User: The target is a serine protease inhibitor of the potato inhibitor I-type family, from Brassicales.

Target sequence: MQNKCPTVGPKCEFCACSGKACQSRFPGLKVEWPELIGVSGIEAKKKIESDNPYVTAFIYPQDVIYVRAISCCNRVLLYVPNDNCPNGPVITRPIVG

Starting minibinder sequence: GPFNFSAYVDSEDLKIKNVLLNVTIRKDGELFVIELSNGKTLTFTAEIMYHKGRLIIEVDDNGEEKEIEFKISKKLFLELAKFVLSQ

Folding the sequences together gives this model.
């Protein structure tokens, strides 16, 4: 199975929130996954998308510089080591937006 | 004013393989417009990425989502980022 890194996904749905600040947009759904730090990027992506069907997880190597004007409420960014993307352990706290 | 540079361009989706083009990027309404010296015009929202010497943009080409890459320095990327964020 071919896993692309950086991953691709749907267009940004702009919002003015991130993490727990987005909770009201996702009643009853997860918006943060601190337990996924250290988990394989691929497994983390599966868990996130299962827990919150309105988001797509994007897996980036650490050396990607990503610039956007505002938060994206349909995305969770997962950063993994440069030499092990997308299967490496997630380094940063996964949050919506 | 617009942001201008020259770069070698790669895109499987646009069938461009390492072609040196002049690139103009400007804000038009809520979108950014890329004009390439080969005559191609593309749009994107306010998102850009830099990885391993390449500016990477997800663009819209007449309703089709495509990926385009520009071989540029990190310094030039950061200048473009300032331009994008200032619009």
């Amino acid at each position: 199975m071919q896993n692309k890194c950086p991953t691709v996904g749907p267009k940004c749905e702009f919002c003015a929130c991130s993490g727990k600040a987005c909770q009201s947009r996702f009643p009853g759904l997860k918006v943060e996954w601190p337990e996924l730090i250290g988990v394989s990027g691929i497994e983390a992506k599966k868990k996130i998308e299962s827990d919150n069907p309105y988001v797509t997880a994007f897996i980036y190597p650490q050396d990607v510089i990503y610039v956007r004007a505002i938060s994206c409420c349909n995305r969770v960014l997962l950063y993994v080591p440069n030499d092990n993307c997308p299967n490496g352990p997630v380094i940063t706290r996964p949050i919506v937006g | 004013g617009p942001f201008n540079f020259s770069a070698y361009v790669d895109s499987e989706d646009l069938k461009i393989k390492n072609v040196l083009l002049n690139v103009t990027i400007r804000k038009d309404g809520e979108l950014f417009v890329i004009e390439l010296s080969n005559g191609k015009t593309l749009t994107f929202t306010a998102e850009i990425m830099y990885h391993k010497g390449r500016l990477i943009i997800e663009v819209d080409d007449n309703g089709e989502e495509k990926e385009i890459e520009f071989k540029i320095s990190k310094k030039l990327f950061l200048e473009l980022a300032k331009f994008v964020l200032s619009q």

Reply: Every structure and every effect on binding described here comes from computation, not experiment.

User: Is the binder variant with T45P and H51Y predicted to bind more or less avidly than the starting design?

Reply: More avidly, so it becomes the running best. In a binder loop, P45 rests against target I70, where threonine had no steady contact. On the binder's interface strand, Y51 gives up histidine's hydrogen bond to target D63 but still packs against target P61, D63 and V64, and adds P6. Extra nonpolar contact from either substitution may explain the gain.

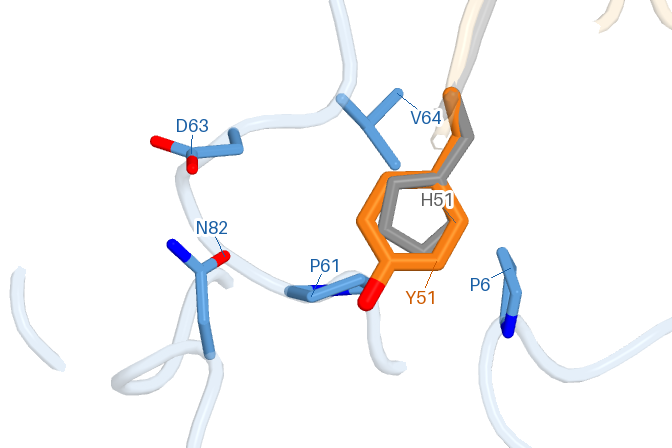
H51Y beside target P6, P61, D63 and V64, with the old side chain gray, the new one orange and target residues blue. Each close-up shows one of several predicted models, with close polar atoms joined by dashes; the text counts only contacts that most of the models share.

User: Quick check on E47G with M49I: predicted gain, loss or wash?

Reply: A large loss, with no reliable bound arrangement. Binder E47 had a hydrogen bond to target Y66 and a salt bridge to R75, while binder M49 lay against target Y60, V64 and Y66. Glycine removes the charge and may loosen the strand, and isoleucine is shorter and branched.

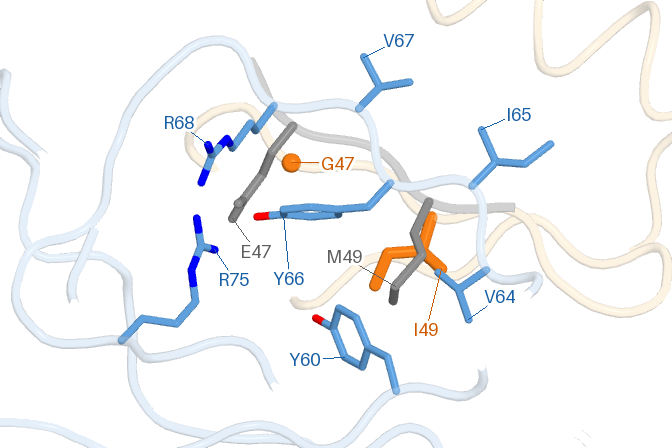
E47G and M49I near target Y60, V64, Y66, R68 and R75.

User: How do A46V and Y50R affect the computed favourability of binding?

Reply: It drops sharply, and the binder cannot be placed with confidence. Binder A46 and Y50 made backbone hydrogen bonds to target A69 and I65, respectively. Valine might crowd that pairing, or arginine might be a poor substitute for the ring lying on target I65.

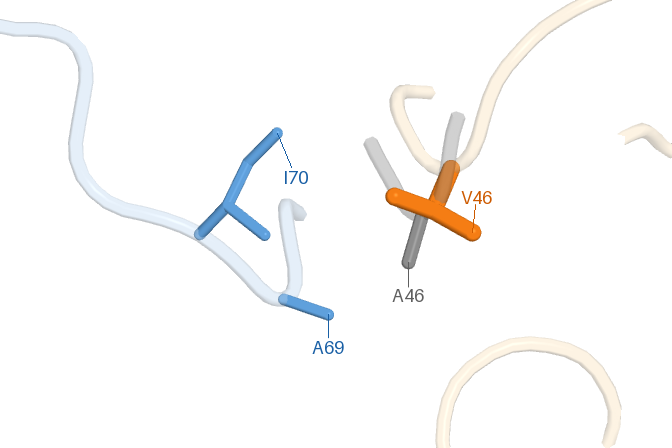
A46V near target A69 and I70.

User: Is the E47A and I48M variant expected to bind less well than the running best?

Reply: Yes, weaker binding is predicted. Binder M48 preserves the backbone hydrogen bond to target V67. Binder A47 touches target Y66 but cannot hydrogen-bond to it or pair with R75, which is the likelier cost.

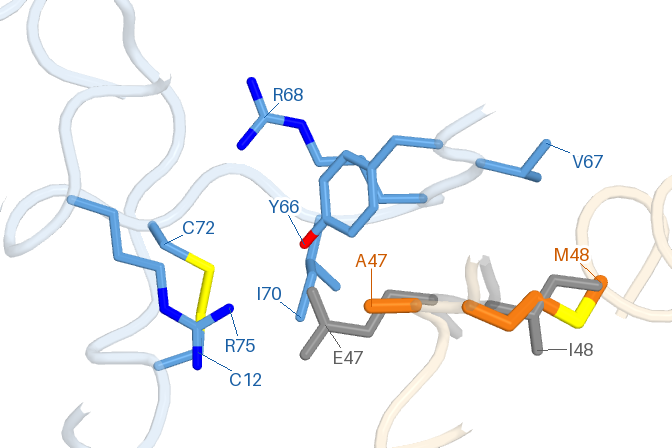
E47A and I48M near target Y66, V67, R68 and R75.

User: Could M49L with Y51A cost the binder some of its modelled grip?

Reply: Yes, a great deal, and no dependable complex emerges. Binder M49 and Y51 together covered target P6, Y60, P61, V64 and Y66. Shortening one and stripping the ring from the other probably exposes much of this nonpolar patch.

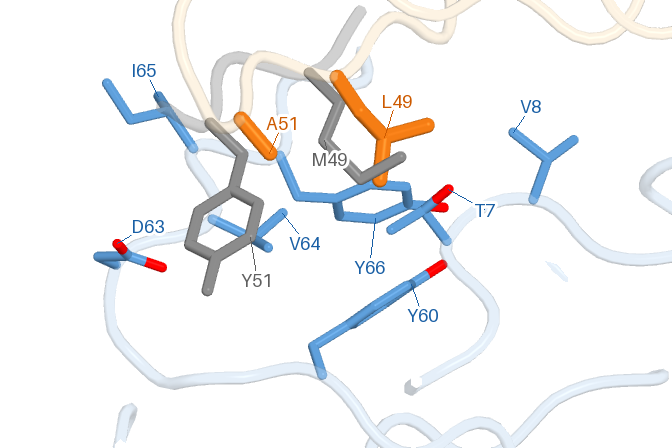
M49L and Y51A near target Y60, D63, V64 and Y66.

User: State whether E65F with E67D is predicted to be favourable or unfavourable for binding.

Reply: Neither; it looks neutral, so the running best stays. Binder F65 packs against target P10 and K11 but forfeits glutamate's hydrogen bond to the K11 backbone, perhaps an even trade. Binder D67 only grazes target V8, and E67 had no steady contact to lose.

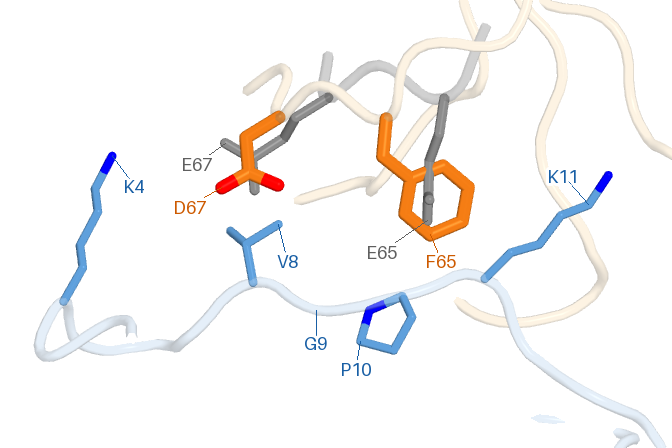
E65F and E67D near target V8, P10 and K11.

User: Should the M49Y and Y50Q variant bind more or less avidly, going by the predictions?

Reply: Less avidly. Binder Y49 still meets target V64 and Y66 but misses Y60. Binder Q50 keeps the backbone bond to target I65 without packing against it. The strand stays paired, so thinner side-chain contact may be responsible.

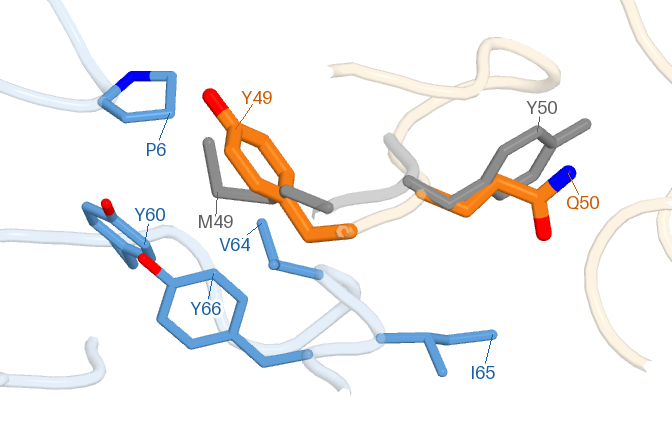
M49Y and Y50Q near target Y60, V64, I65 and Y66.

User: E58Q with E67H: gain, loss or wash in the model?

Reply: Gain, and this is the new running best. Neither binder glutamate had a steady contact. Now Q58 and H67 both pack against target V8, and Q58 hydrogen-bonds to the target G9 backbone, something an amide can do as a donor. Elsewhere, binder M49, Y51 and D60 gain contact with target P6, N82 and K11, respectively.

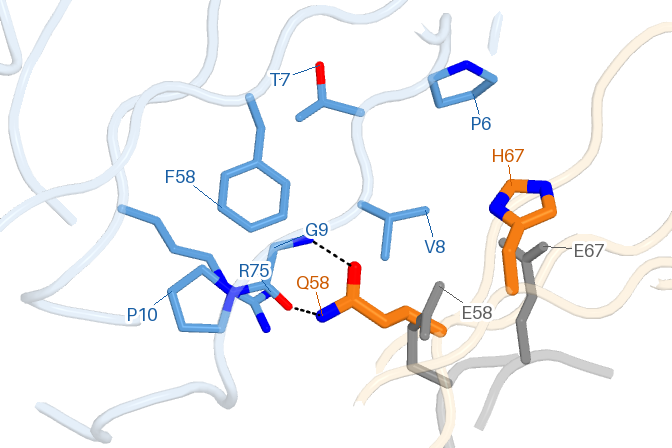
E58Q and E67H near target T7, V8, G9 and P10.

User: What happens to the predicted favourability of binding with Q58N and L85S?

Reply: It goes down. Binder N58, one carbon shorter, loses the bond to target G9 and only brushes V8. On the binder's helix, small, polar S85 scarcely reaches target V67, which leucine covered. Both seem to fall short of their partners.

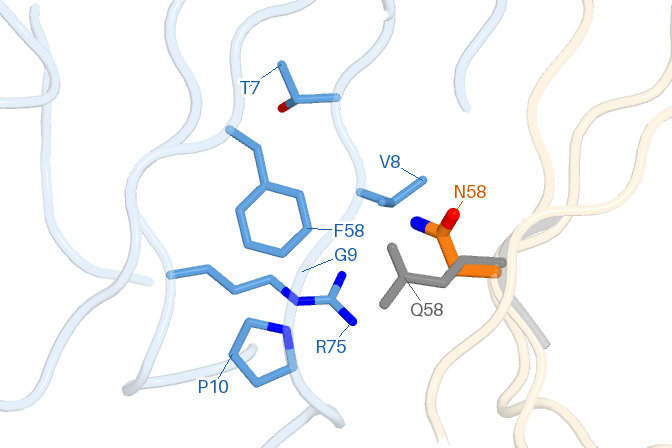
Q58N near target T7, V8, G9 and F58.

User: Is weaker binding predicted for H67W with A81Y?

Reply: Yes, much weaker binding is expected. Binder W67 adds target T7 to its contact with V8, and Y81 sits on target V67 as alanine did. However, binder Q58 loses target V8, binder E65 loses target G9, and binder F77 loses target V67. The larger rings may push their neighbours away.

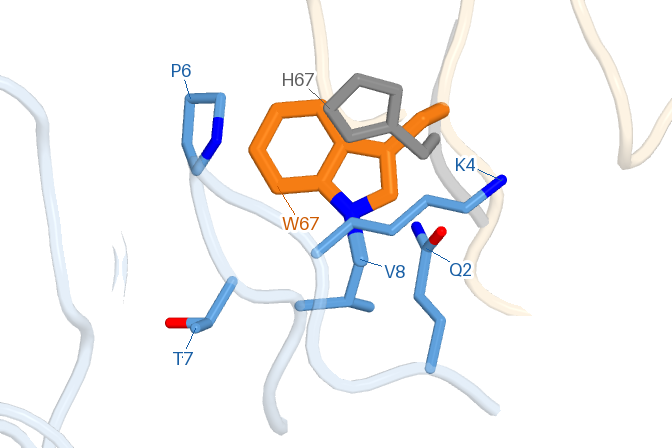
H67W near target P6, T7 and V8.

User: Could A46L with Q58R loosen the predicted grip?

Reply: Yes, it loosens. Binder L46 keeps its backbone bond and adds packing against target V67, R68 and A69. Binder R58 hydrogen-bonds to the target backbone at G9 and P10 but leaves V8. Binder M49 and E65 also lose contacts along that target loop, which may outweigh the additions.

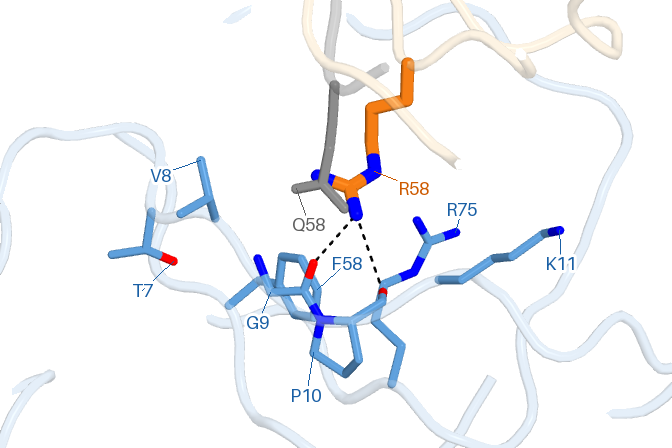
Q58R near target V8, G9 and P10.

User: Is I48M with Q58W computed to be favourable or unfavourable?

Reply: Unfavourable. Binder M48 adds packing against target V67, but W58 keeps only the contact with target V8, losing the G9 hydrogen bond. Binder P45 also slips off target I70, and binder E65 off target G9, suggesting that the added bulk disturbs the fit.

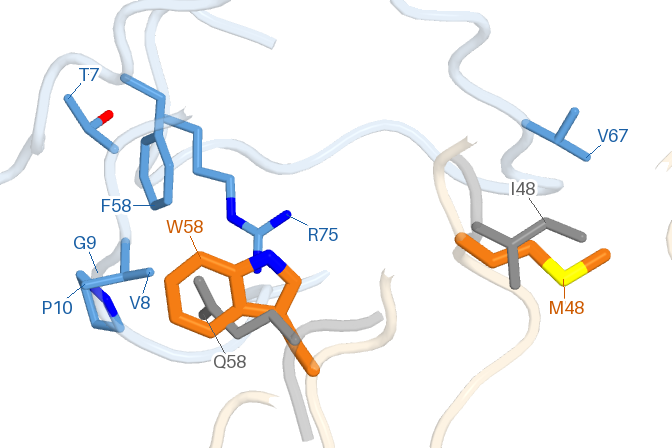
I48M and Q58W near target V8, G9 and V67.

User: Is the K15G and I48V variant predicted to bind more or less avidly than the running best?

Reply: More avidly, and both substitutions carry forward. Binder position 15 has no steady target contact before or after, and V48 makes the same backbone bond to target V67 as isoleucine. Valine suits a strand, but the contacts do not explain the gain.

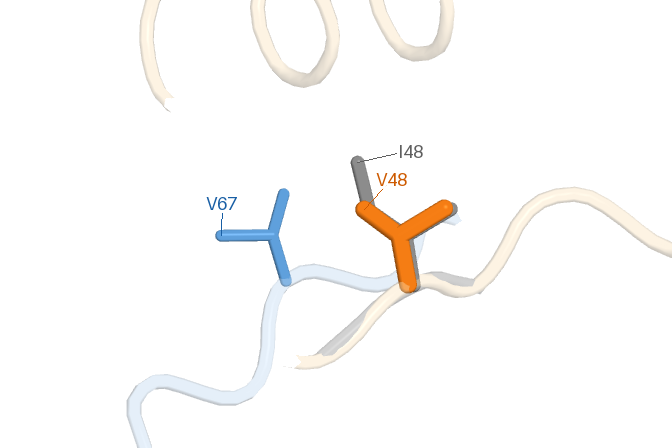
I48V beside target V67.

User: E47L with K74F: predicted gain, loss or wash?

Reply: A heavy loss, with no trustworthy placement of the binder. Leucine cannot reproduce binder E47's polar bonds to target Y66 and R75. Binder K74 lay against target I65 from the helix, and a rigid ring may fit there less well than a flexible chain.

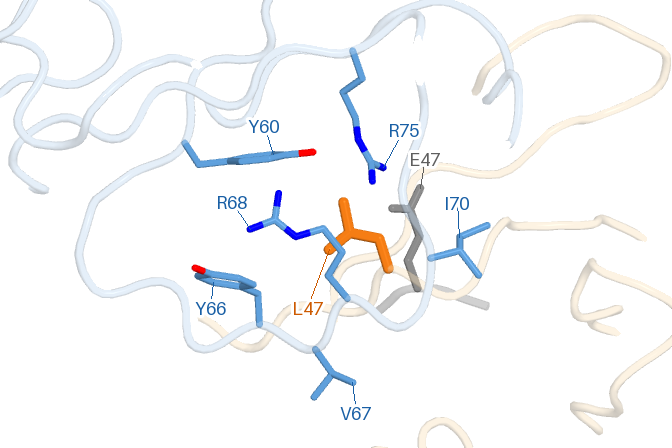
E47L near target Y66, R68, I70 and R75.

User: How is the modelled favourability of binding affected by E47A and Q58F?

Reply: It falls steeply. Binder A47 touches target Y66 and R68 but makes no polar bonds, and binder F58 has no steady contact. Binder H67 also loses target V8. Binder E65 takes over the salt bridge to target R75, apparently without making up the difference.

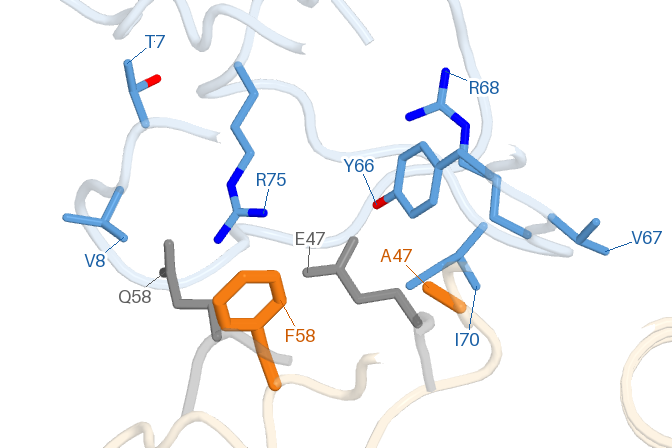
E47A and Q58F near target V8, Y66, R68 and R75.

User: Is the Q58Y and F77Q variant expected to bind less well?

Reply: Yes, far weaker binding is predicted. Binder Y58 retains target V8 but not the G9 bond. Binder Q77 only skims target I65, where phenylalanine covered both I65 and V67; a polar amide probably suits that greasy surface poorly. Binder P45, E65 and H67 lose contacts too.

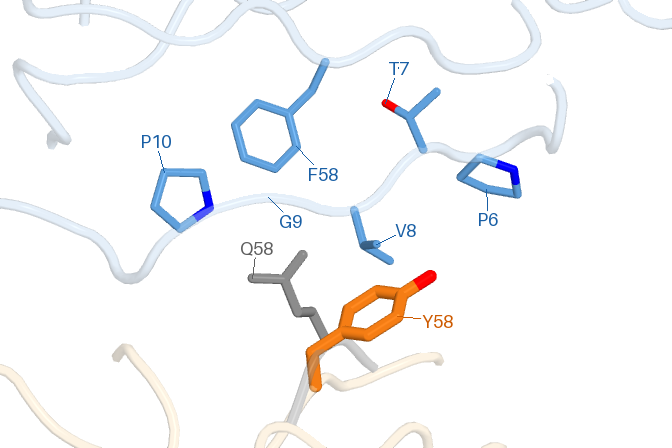
Q58Y near target V8, G9 and P10.

User: Could E47F with E65K cost the binder some predicted grip?

Reply: Yes, severely, and no convincing bound structure is found. Phenylalanine removes the binder's acidic partner for target R75. Binder E65 lay against target P10 and K11, so lysine there may also bring like charges together.

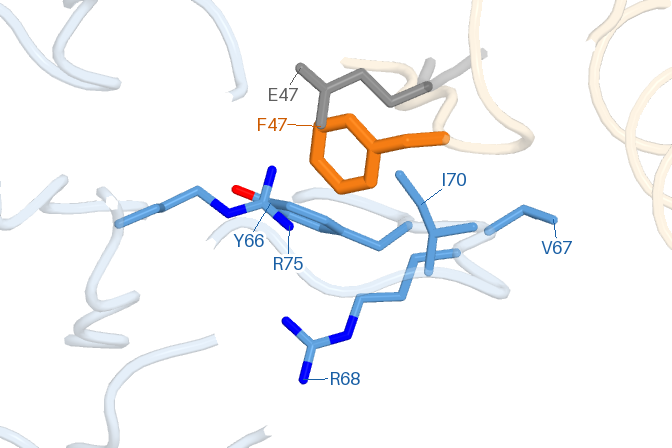
E47F near target Y66, R68 and R75.

User: State whether D13N with E69Q is favourable or unfavourable in the predictions.

Reply: Favourable, making it the running best. Binder N13 gives up aspartate's salt bridge to target K4, and binder position 69 has no steady contact either way. Both substitutions remove a negative charge, but the contacts leave the improvement unexplained.

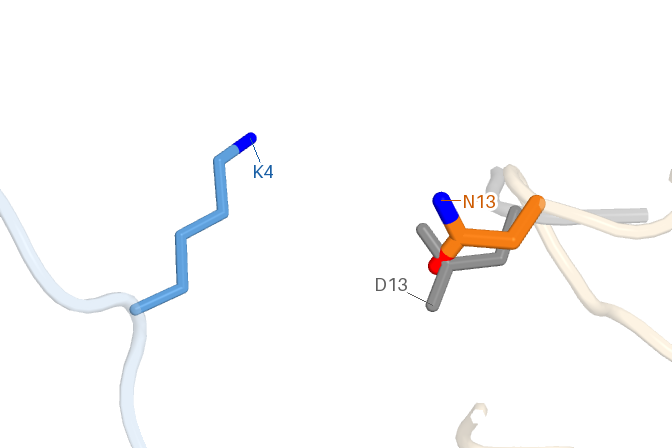
D13N near target K4.

User: Which design is best overall?

Reply: This last variant, predicted to bind far better than the start, with a confidently modelled interface. It carries D13N, K15G, T45P, I48V, H51Y, E58Q, E67H and E69Q.

Final sequence: GPFNFSAYVDSENLGIKNVLLNVTIRKDGELFVIELSNGKTLTFPAEVMYYKGRLIIQVDDNGEEKHIQFKISKKLFLELAKFVLSQ

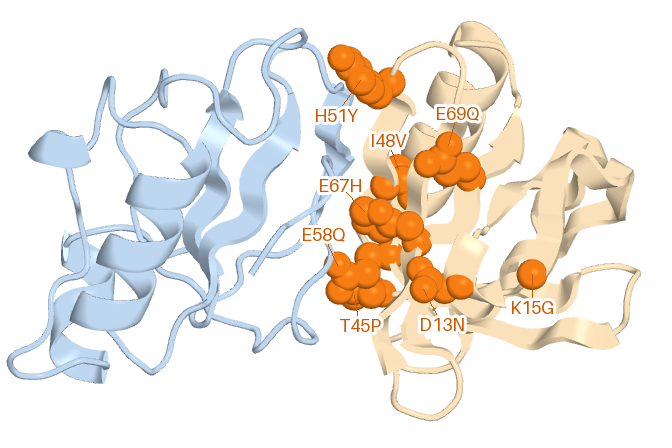
The whole final complex, with the target pale blue, the binder pale orange and side chains that differ from the start as orange spheres.

User: What does this target want from a binder?

Reply: Substitutions came in pairs, so individual roles are inferred. The predictions favour backbone pairing of binder A46, V48 and Y50 with target A69, V67 and I65. Along that stretch, they favour glutamate at binder 47 for target Y66 and R75, flexible methionine at 49 and an aromatic ring at 51 for the patch around target V64, and proline at 45 against target I70.

Target I65 and V67 appear to want nonpolar cover, supplied by binder Y50, F77, A81, L85 and the carbon chain of K74. The target loop from P6 to K11 suits binder Q58 and H67, which combine packing with hydrogen bonds to its backbone. Acidic binder D60 and E12 pair with target K11 and K4, respectively.

The predictions argue against replacing binder E47, M49 or Q58, since every such variant fares worse. They also discourage polar residues at binder 50, 77 and 85, and bulky rings at 67 and 81 together.